# Editing a nanobody against a bacterial STAS domain-containing protein

The target, a bacterial STAS domain-containing protein: MVSITCEEHDGVIVMSVDGEFFLDSIDYAEEMWKKQVAKRPKVIGINCKNIKFVDSSAIGILVKFLHSAMRAHIEMIIYDLSGTILNVFKTAKLGNFFNIMNGKQFEKIYLQQGRRGPHKK

The starting nanobody (VHH): QVQLVESGGGLVQAGGSLRLSCAASGFTSSIKIMGWYRQAPGKEREFVAAINVIEGYTYYADSVKGRFTISRDNAKNTVYLQMNSLKPEDTAVYYCAVSTNFLFRHAENYDYWGQGTQVTVSS

Predicted starting complex, target first:
């Protein structure tokens, strides 16, 4: 089972997923996804840093989310996949299908709100 | 690895039309998004339009919706920007760009850029 927390950052929503992402989590994950899409963000980042395991049903719902995001003109980004899970995505050629990045890259592009340079904006 | 050649820029009267073209060559099988950006003197480069070449979704900046249409030649790696009802504020260098992921809103996510073509709209 996973826990999911959501944070808003000026048109960017971060869904942080923690735990074991299996069949028993699919309905909950989809409910949470729909709630975020309804807010009409520009971007939804899926923070995967604390995902321990995934199965085929978790991969399947992530594909469903990607198509949902495309229809809604939302950029869906998966970030901080563990090395083991990232290798599963690469071997299955899902890396060419999903937008995957590390958390530092995601923060730099999408989460610069806490950074205060004199002329950054 | 991917080369982009823009064409179709020029001088046009306000209310007129232009059609920009961008032909991609090289390692084009990785392209997922083709888009247009523009930059006016003294301003930052801004998003204009993009097309998802896999799914066919199109995206537009609010300032060009209803006036500009992005399209793609299915037989070629060529994207077009039909610009109608042109205004002096559309004057800019227009850049073609491609992304190898499905991200279209931020220029940092585009991997290859053309050299740009000038569009000038006279009043």
């Amino acid at each position: 089972m996973v826990s999911i927390t959501c944070e808003e950052h000026d048109g960017v929503i971060v869904m942080s997923v923690d735990g074991e992402f299996f069949l028993d989590s699919i309905d909950y994950a989809e409910e949470m996804w729909k709630k975020q899409v309804a807010k009409r963000p520009k971007v939804i980042g899926i923070n995967c840093k604390n995902i321990k395991f995934v199965d085929s049903s978790a991969i399947g719902i992530l594909v469903k989310f990607l198509h949902s995001a495309m229809r809604a003109h939302i950029e869906m980004i998966i970030y901080d996949l563990s090395g083991t899970i990232l290798n599963v995505f690469k071997t299955a050629k899902l890396g060419n299908f999903f937008n995957i990045m590390n958390g530092k890259q995601f923060e730099k592009i999408y989460l610069q709100q806490g950074r205060r340079g004199p002329h950054k904006k | 690895q991917v080369q982009l050649v823009e064409s179709g820029g020029g001088l046009v009267q306000a209310g007129g039309s232009l059609r920009l073209s961008c032909a991609a060559s090289g390692f084009t099988s990785s392209i997922k998004i083709m888009g247009w950006y523009r930059q006016a003197p003294g301003k930052e480069r801004e998003f204009v339009a993009a097309i998802n070449v896999i799914e066919g979704y199109t995206y537009y900046a609010d300032s060009v919706k209803g006036r500009f249409t992005i399209s793609r030649d299915n037989a070629k790696n060529t994207v077009y920007l039909q610009m109608n009802s042109l205004k002096p504020e559309d004057t800019a260098v227009y850049y073609c760009a491609v992304s190898t992921n499905f991200l279209f809103r931020h220029a940092e996510n585009y991997d290859y850029w053309g050299q740009g073509t000038q569009v000038t709209v006279s009043s």

All structures and binding outcomes here were predicted computationally, and none was measured. Numbering runs sequentially along each chain and follows no antibody scheme.

The site centered on a target strand, Glu75 to Ile77, flanked by helix residues Met70, Arg71, Ile109 and Tyr110 and loop residues Lys42, His73, Phe97 and Asn99. The nanobody's CDR3 made backbone hydrogen bonds to target Glu75 and Asn99. From CDR2, Tyr57 rested against target Met70 and Arg71, and Tyr59 against target His73. Each round edited the current lead, initially the starting nanobody, and was compared with it.

## Round 1: L103S and F104E

In CDR3, Leu103 lay against target Glu75, Ile77 and Asn99, while Phe104 touched Glu75 and hydrogen-bonded to it through the backbone. The pair was predicted to be strongly deleterious and was dropped.

No reliable binding pose emerged. Serine probably removed useful nonpolar packing, and glutamate would have put a negative charge beside target Glu75.

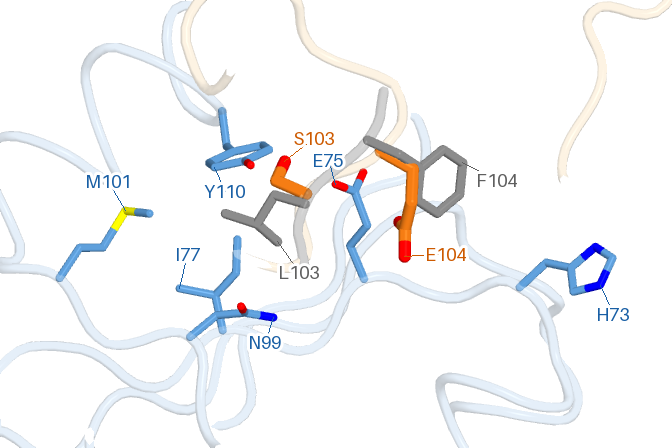
L103S and F104E laid onto the earlier pose near target Glu75, Ile77 and Asn99, with old side chains gray, new ones orange and target residues blue. Only one of the repeated predictions is pictured each time, with dashes for its possible hydrogen bonds; the text follows the consensus of the predictions, so the two can differ.

## Round 2: L103Y and R105Y

Tyrosines replaced Leu103, on the target strand, and Arg105, which formed a salt bridge with target Glu75, touched Lys42 and hydrogen-bonded to the His73 backbone. The result was a large predicted loss, so the current lead stayed.

The variant could not be placed with confidence. Crowding at 103, loss of the charge pair, or both may have been responsible.

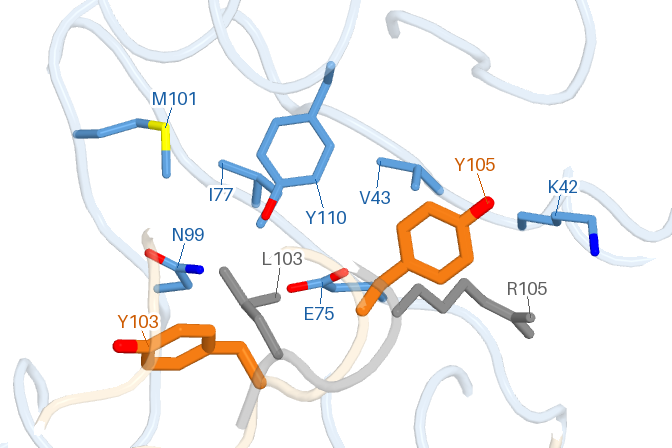
L103Y and R105Y beside target Lys42, Glu75 and Ile77.

## Round 3: L103F and R105A

Leu103, next to target Ile77, became phenylalanine, and Arg105, the partner of target Glu75, became alanine. This too was predicted to be strongly deleterious and was discarded.

The pose was again uncertain. Alanine cannot reach arginine's partners, and a rigid ring may fit poorly where leucine sat.

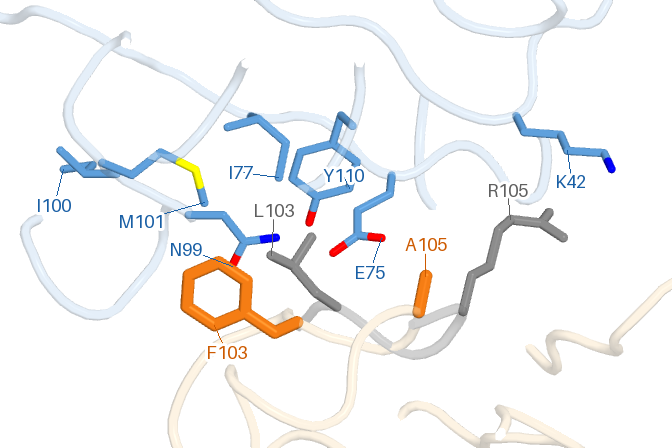
L103F and R105A with target Lys42, Glu75, Ile77 and Asn99.

## Round 4: F102L and L103V

Both edits shrank hydrophobic side chains: Phe102, which contacted target Met70 and Phe97, and Leu103, over the target strand. A large predicted loss ruled the pair out.

There was no dependable complex to inspect. Since both replacements were nonpolar, size and shape likely mattered at one or both positions.

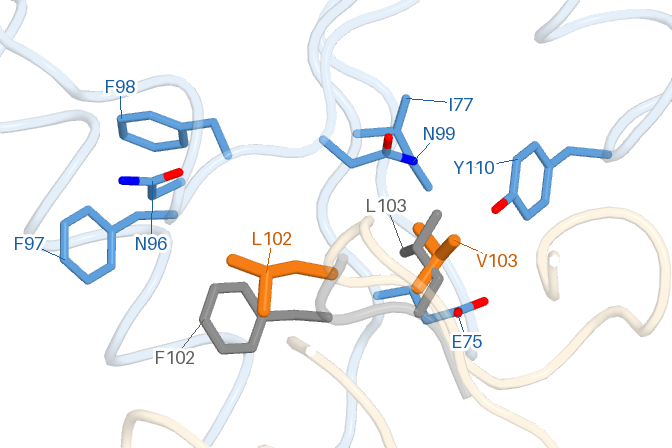
F102L and L103V near target Ile77, Phe97 and Asn99.

## Round 5: T100K and F102Y

Thr100 in CDR3 had no stable target contact. Phe102 sat against target Met70 and Phe97, with a backbone hydrogen bond to Asn99. The edits were predicted to be beneficial, and both entered the current lead.

Tyr102 kept the same contacts, and Lys100 found no steady partner. The contacts therefore did not explain the gain, and neither edit could be credited alone.

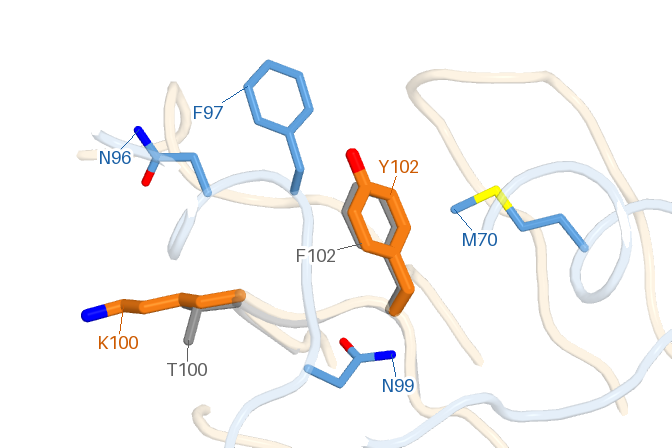
T100K and F102Y with target Met70, Phe97 and Asn99.

## Round 6: Y102F and N109V

Tyr102, on target Met70 and Phe97, reverted to phenylalanine. Binder Asn109, hydrogen-bonded to target Tyr110, became valine. The combination was predicted to be neutral and was not kept.

Phe102 preserved the contacts, while Val109 only grazed target Ile109 and Tyr110. Unless the edits offset each other, neither the hydroxyl at 102 nor the asparagine's hydrogen bond seemed to contribute much.

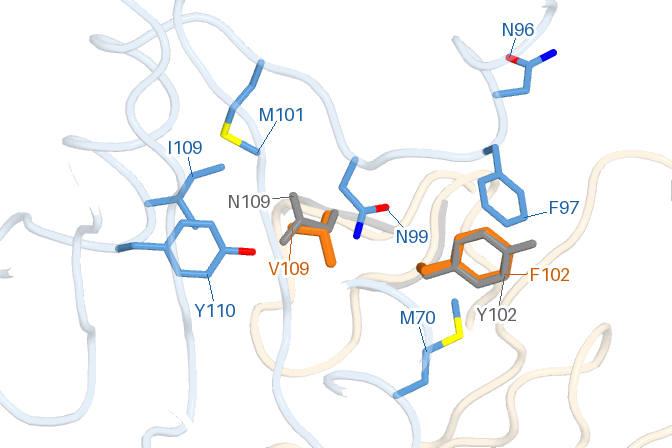
Y102F and N109V near target Met70, Phe97, Ile109 and Tyr110.

## Round 7: H106Y and A107K

Further along CDR3, His106 leaned on target Ile109 and Tyr110, and Ala107 had no lasting contact. Changing them gave a predicted loss, leaving the current lead in place.

Tyr106 kept both neighbors and added target Val43, while Lys107 stayed free. Binder Arg105, however, lost a hydrogen bond that it made to the target Lys42 backbone in the current lead. The larger ring may have nudged the loop, though the added charge could also have mattered.

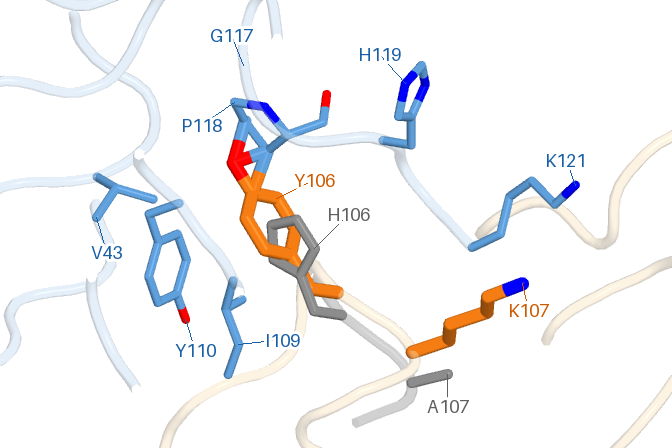
H106Y and A107K beside target Val43, Ile109 and Tyr110.

## Round 8: E55L and F104V

Glu55 in CDR2 brushed target His67 and Met70, and Phe104 lay on target Glu75. These edits were predicted to be deleterious and were set aside.

Leu55 settled against target Met70, and Val104 retained the packing and backbone bond to Glu75. Binder Thr58 gained a backbone hydrogen bond to target His73, and binder Asp62 a salt bridge to target Lys42, but that lysine also came close to the positive charge of binder Arg105. Repulsion or the missing ring at 104 may have outweighed the additions.

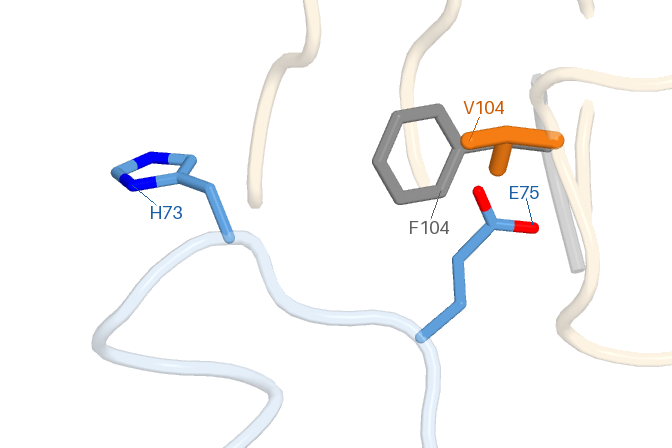
F104V next to target His73 and Glu75.

## Round 9: Y102E and N109L

Tyr102 covered target Met70 and Phe97, and binder Asn109 hydrogen-bonded to target Tyr110. Their replacement brought a large predicted loss and was rejected.

No convincing pose was found. Valine at 109 had been tolerated in round 6, so the likelier cause was a carboxylate facing the nonpolar patch at 102.

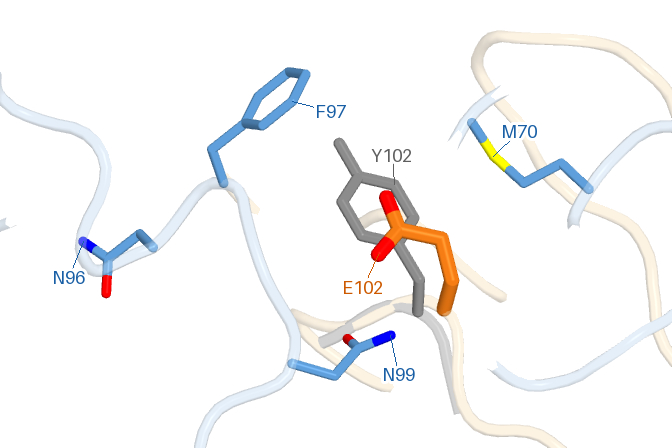
Y102E with target Met70, Phe97 and Asn99.

## Round 10: K32Q and F104L

Lys32 in CDR1 lightly contacted target Asn96, while Phe104 rested on target Glu75. The variant was predicted to be strongly deleterious and went no further.

Its placement was too uncertain to show contacts. Losing the ring at 104 may have hurt, as suspected in round 8, but the lysine's role could not be separated.

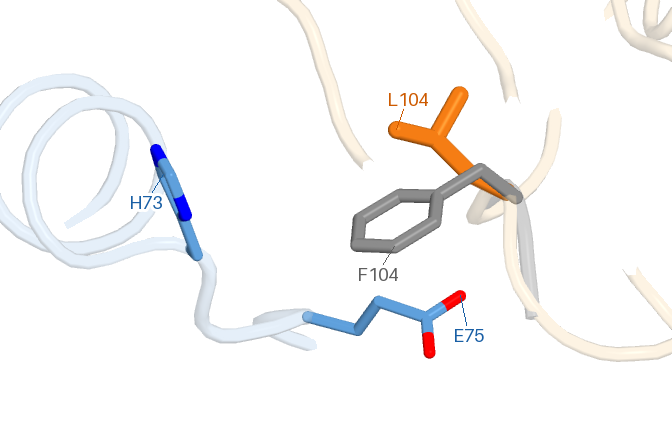
F104L laid onto the earlier pose beside target His73 and Glu75.

## Round 11: N101L

Binder Asn101 in CDR3 made only glancing contact with target Asn99. This single edit produced a predicted gain and joined the current lead.

Leu101 packed against Asn99. Leucine is close to asparagine in size but nonpolar, and it probably covered this surface better without needing hydrogen-bond partners of its own.

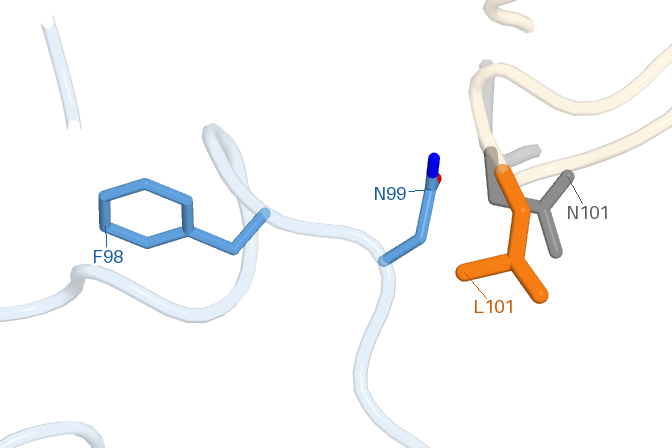
N101L near target Phe98 and Asn99.

## Round 12: T58R and Y102W

Thr58 in CDR2 just reached target His73, and Tyr102 lay against target Met70 and Phe97. A large predicted loss followed, and neither edit was kept.

Arg58 still only skimmed His73. Trp102 contacted target Met70 and Asn99 and kept its backbone bond, but traded packing on Phe97 for a hydrogen bond to that residue's backbone. The indole may have been too bulky to sit as tyrosine did, although a cost from arginine remained possible.

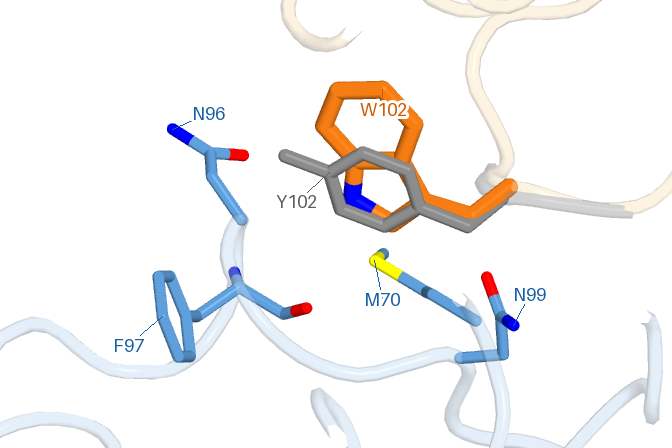
Y102W among target Met70, Phe97 and Asn99.

## Round 13: Y102N and E108V

Tyr102 faced target Met70 and Phe97, and Glu108 in CDR3 rested on target Ile109. The pair was predicted to be deleterious, so the current lead stood.

Val108 still touched Ile109, but Asn102 retained only the backbone hydrogen bond to target Asn99. The lost aromatic packing was the most visible explanation.

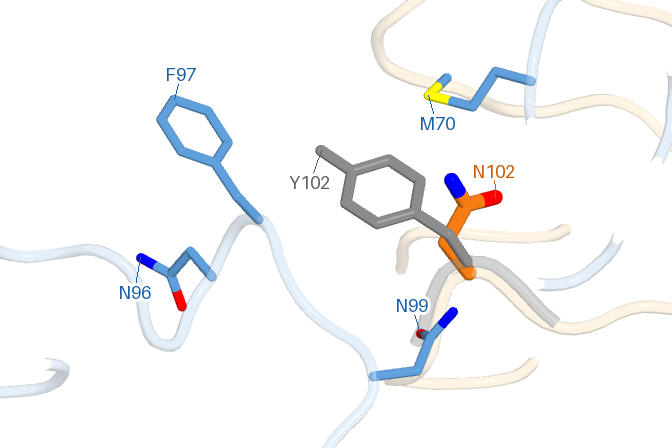
Y102N beside target Met70, Phe97 and Asn99.

## Round 14: L101I and E108R

Binder Leu101 contacted target Asn99, and binder Glu108 contacted target Ile109. Together the edits were predicted to be strongly deleterious and were dropped.

Ile101 scarcely reached Asn99, perhaps because isoleucine branches closer to the backbone. Arg108 landed near target Lys108 and Arg115, where reversing the binder's charge likely introduced repulsion.

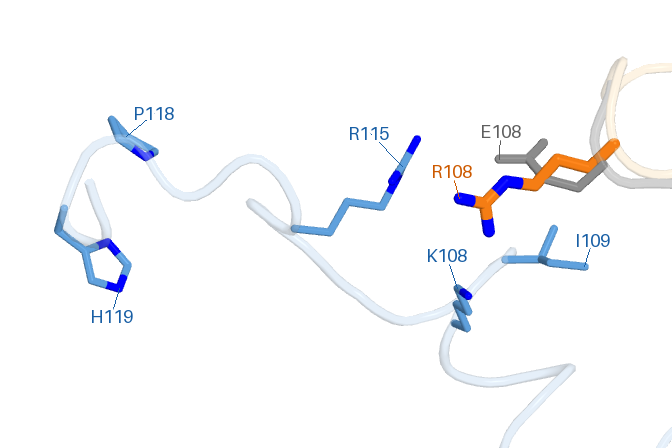
E108R near target Lys108, Ile109 and Arg115.

## Round 15: R105Y

Arg105 hydrogen-bonded to the backbones of target Lys42 and His73 and formed the salt bridge with Glu75. Replacing it alone gave a predicted loss, so arginine stayed.

Tyr105 kept the packing on target Lys42 and Glu75, the bond to His73 and the backbone bond to Glu75. Binder Thr58 also gained a backbone bond to His73. The salt bridge and the Lys42 hydrogen bond disappeared, suggesting that arginine's charged tip supplied something packing could not.

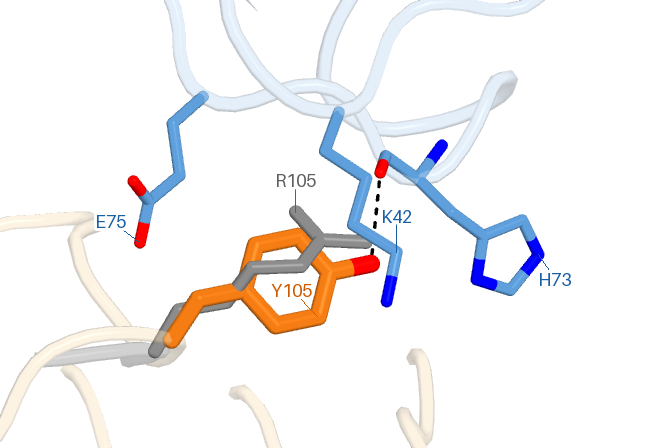
R105Y with target Lys42, His73 and Glu75.

## Round 16: Y102Q and L103Y

Tyr102 touched target Met70 and Phe97, and Leu103 touched target Glu75, Ile77 and Asn99. The outcome was a large predicted loss, and the current lead was unchanged.

No trustworthy pose resulted. The variant combined two suspected liabilities from earlier rounds, removing the ring at 102 and adding one at 103.

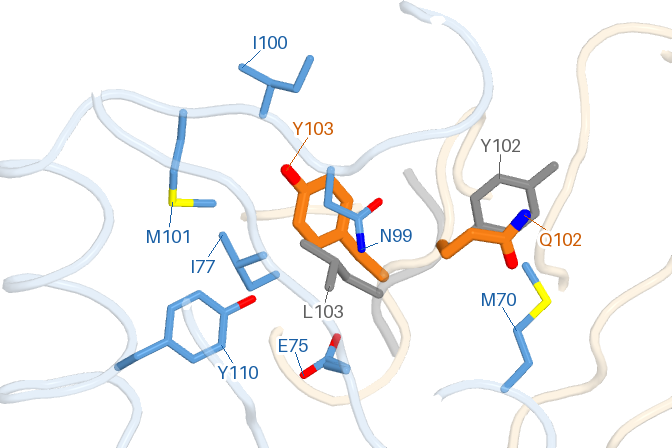
Y102Q and L103Y near target Met70, Glu75, Ile77 and Asn99.

## Round 17: F104W and N109T

Phe104 contacted only target Glu75, and binder Asn109 hydrogen-bonded to target Tyr110. This pair was predicted to be beneficial and was carried into the current lead.

Trp104 spread across target His73, Ile74 and Glu75 while keeping its backbone bond, and binder Tyr59 gained a hydrogen bond to the target Met70 backbone. Thr109 merely brushed target Ile109 and Tyr110. The broader ring was the plausible source of the gain, though it was not tested alone.

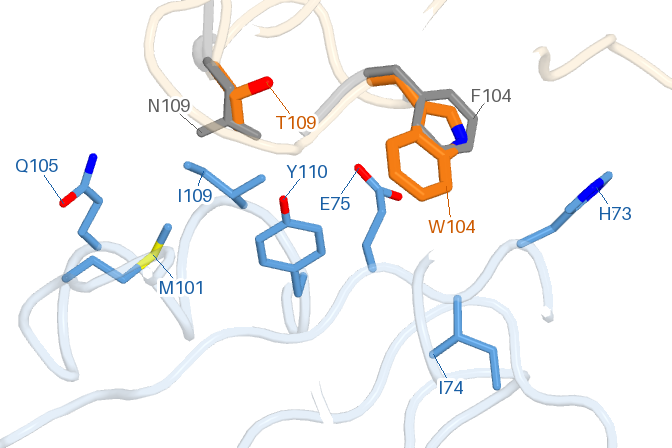
F104W and N109T with target His73, Ile74, Glu75, Ile109 and Tyr110.

## Round 18: Y57D and W104Y

Tyr57 in CDR2 lay against target Met70 and Arg71, and Trp104 spanned target His73 to Glu75. The edits were predicted to be strongly deleterious and were not adopted.

Asp57 held no steady contact, Tyr104 reached only Glu75, and binder Tyr59 lost its bond to target Met70. Reduced aromatic coverage at both positions probably contributed.

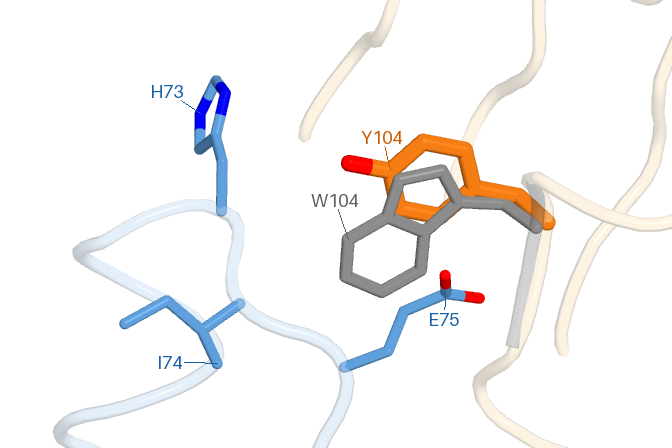
W104Y beside target His73, Ile74 and Glu75.

## The resulting design: T100K, N101L, F102Y, F104W and N109T

The best design came from round 17 and showed a large predicted gain over the start, with a confidently modelled interface.

Its sequence: QVQLVESGGGLVQAGGSLRLSCAASGFTSSIKIMGWYRQAPGKEREFVAAINVIEGYTYYADSVKGRFTISRDNAKNTVYLQMNSLKPEDTAVYYCAVSKLYLWRHAETYDYWGQGTQVTVSS

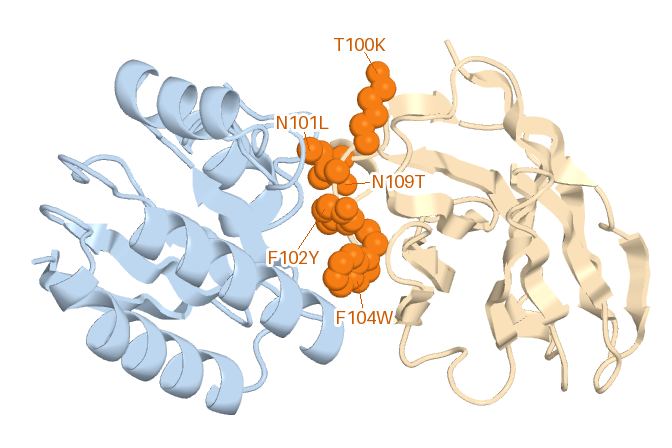
The whole final complex, with the target pale blue, the binder pale orange and side chains that differ from the start as orange spheres.

## What this target wants from a binder

The predictions favored a CDR3 held by backbone hydrogen bonds to target Glu75 and Asn99, with binder positions 101 to 105 carrying the interface. They preferred leucine at 101 against target Asn99, tyrosine or phenylalanine at 102 against Met70, leucine at 103 over Ile77, tryptophan at 104 across His73 to Glu75, and arginine at 105 paired with Glu75. Only the preferences at 101 and 105 rested on single edits.

Around that core, the favored design kept binder Tyr57 and Tyr59 near target Met70, binder His106 and Glu108 on target Ile109, and binder Lys32 bonded to the target Asn96 backbone. The hydrogen bond from binder position 109 appeared dispensable.

The predictions argued against nonaromatic or oversized residues at binder position 102, replacing Leu103, shrinking 104, removing Arg105 or the ring at 57, and placing positive charge near target Lys108 and Arg115. They favored closer packing that left the Glu75 salt bridge and the backbone hydrogen bonds intact.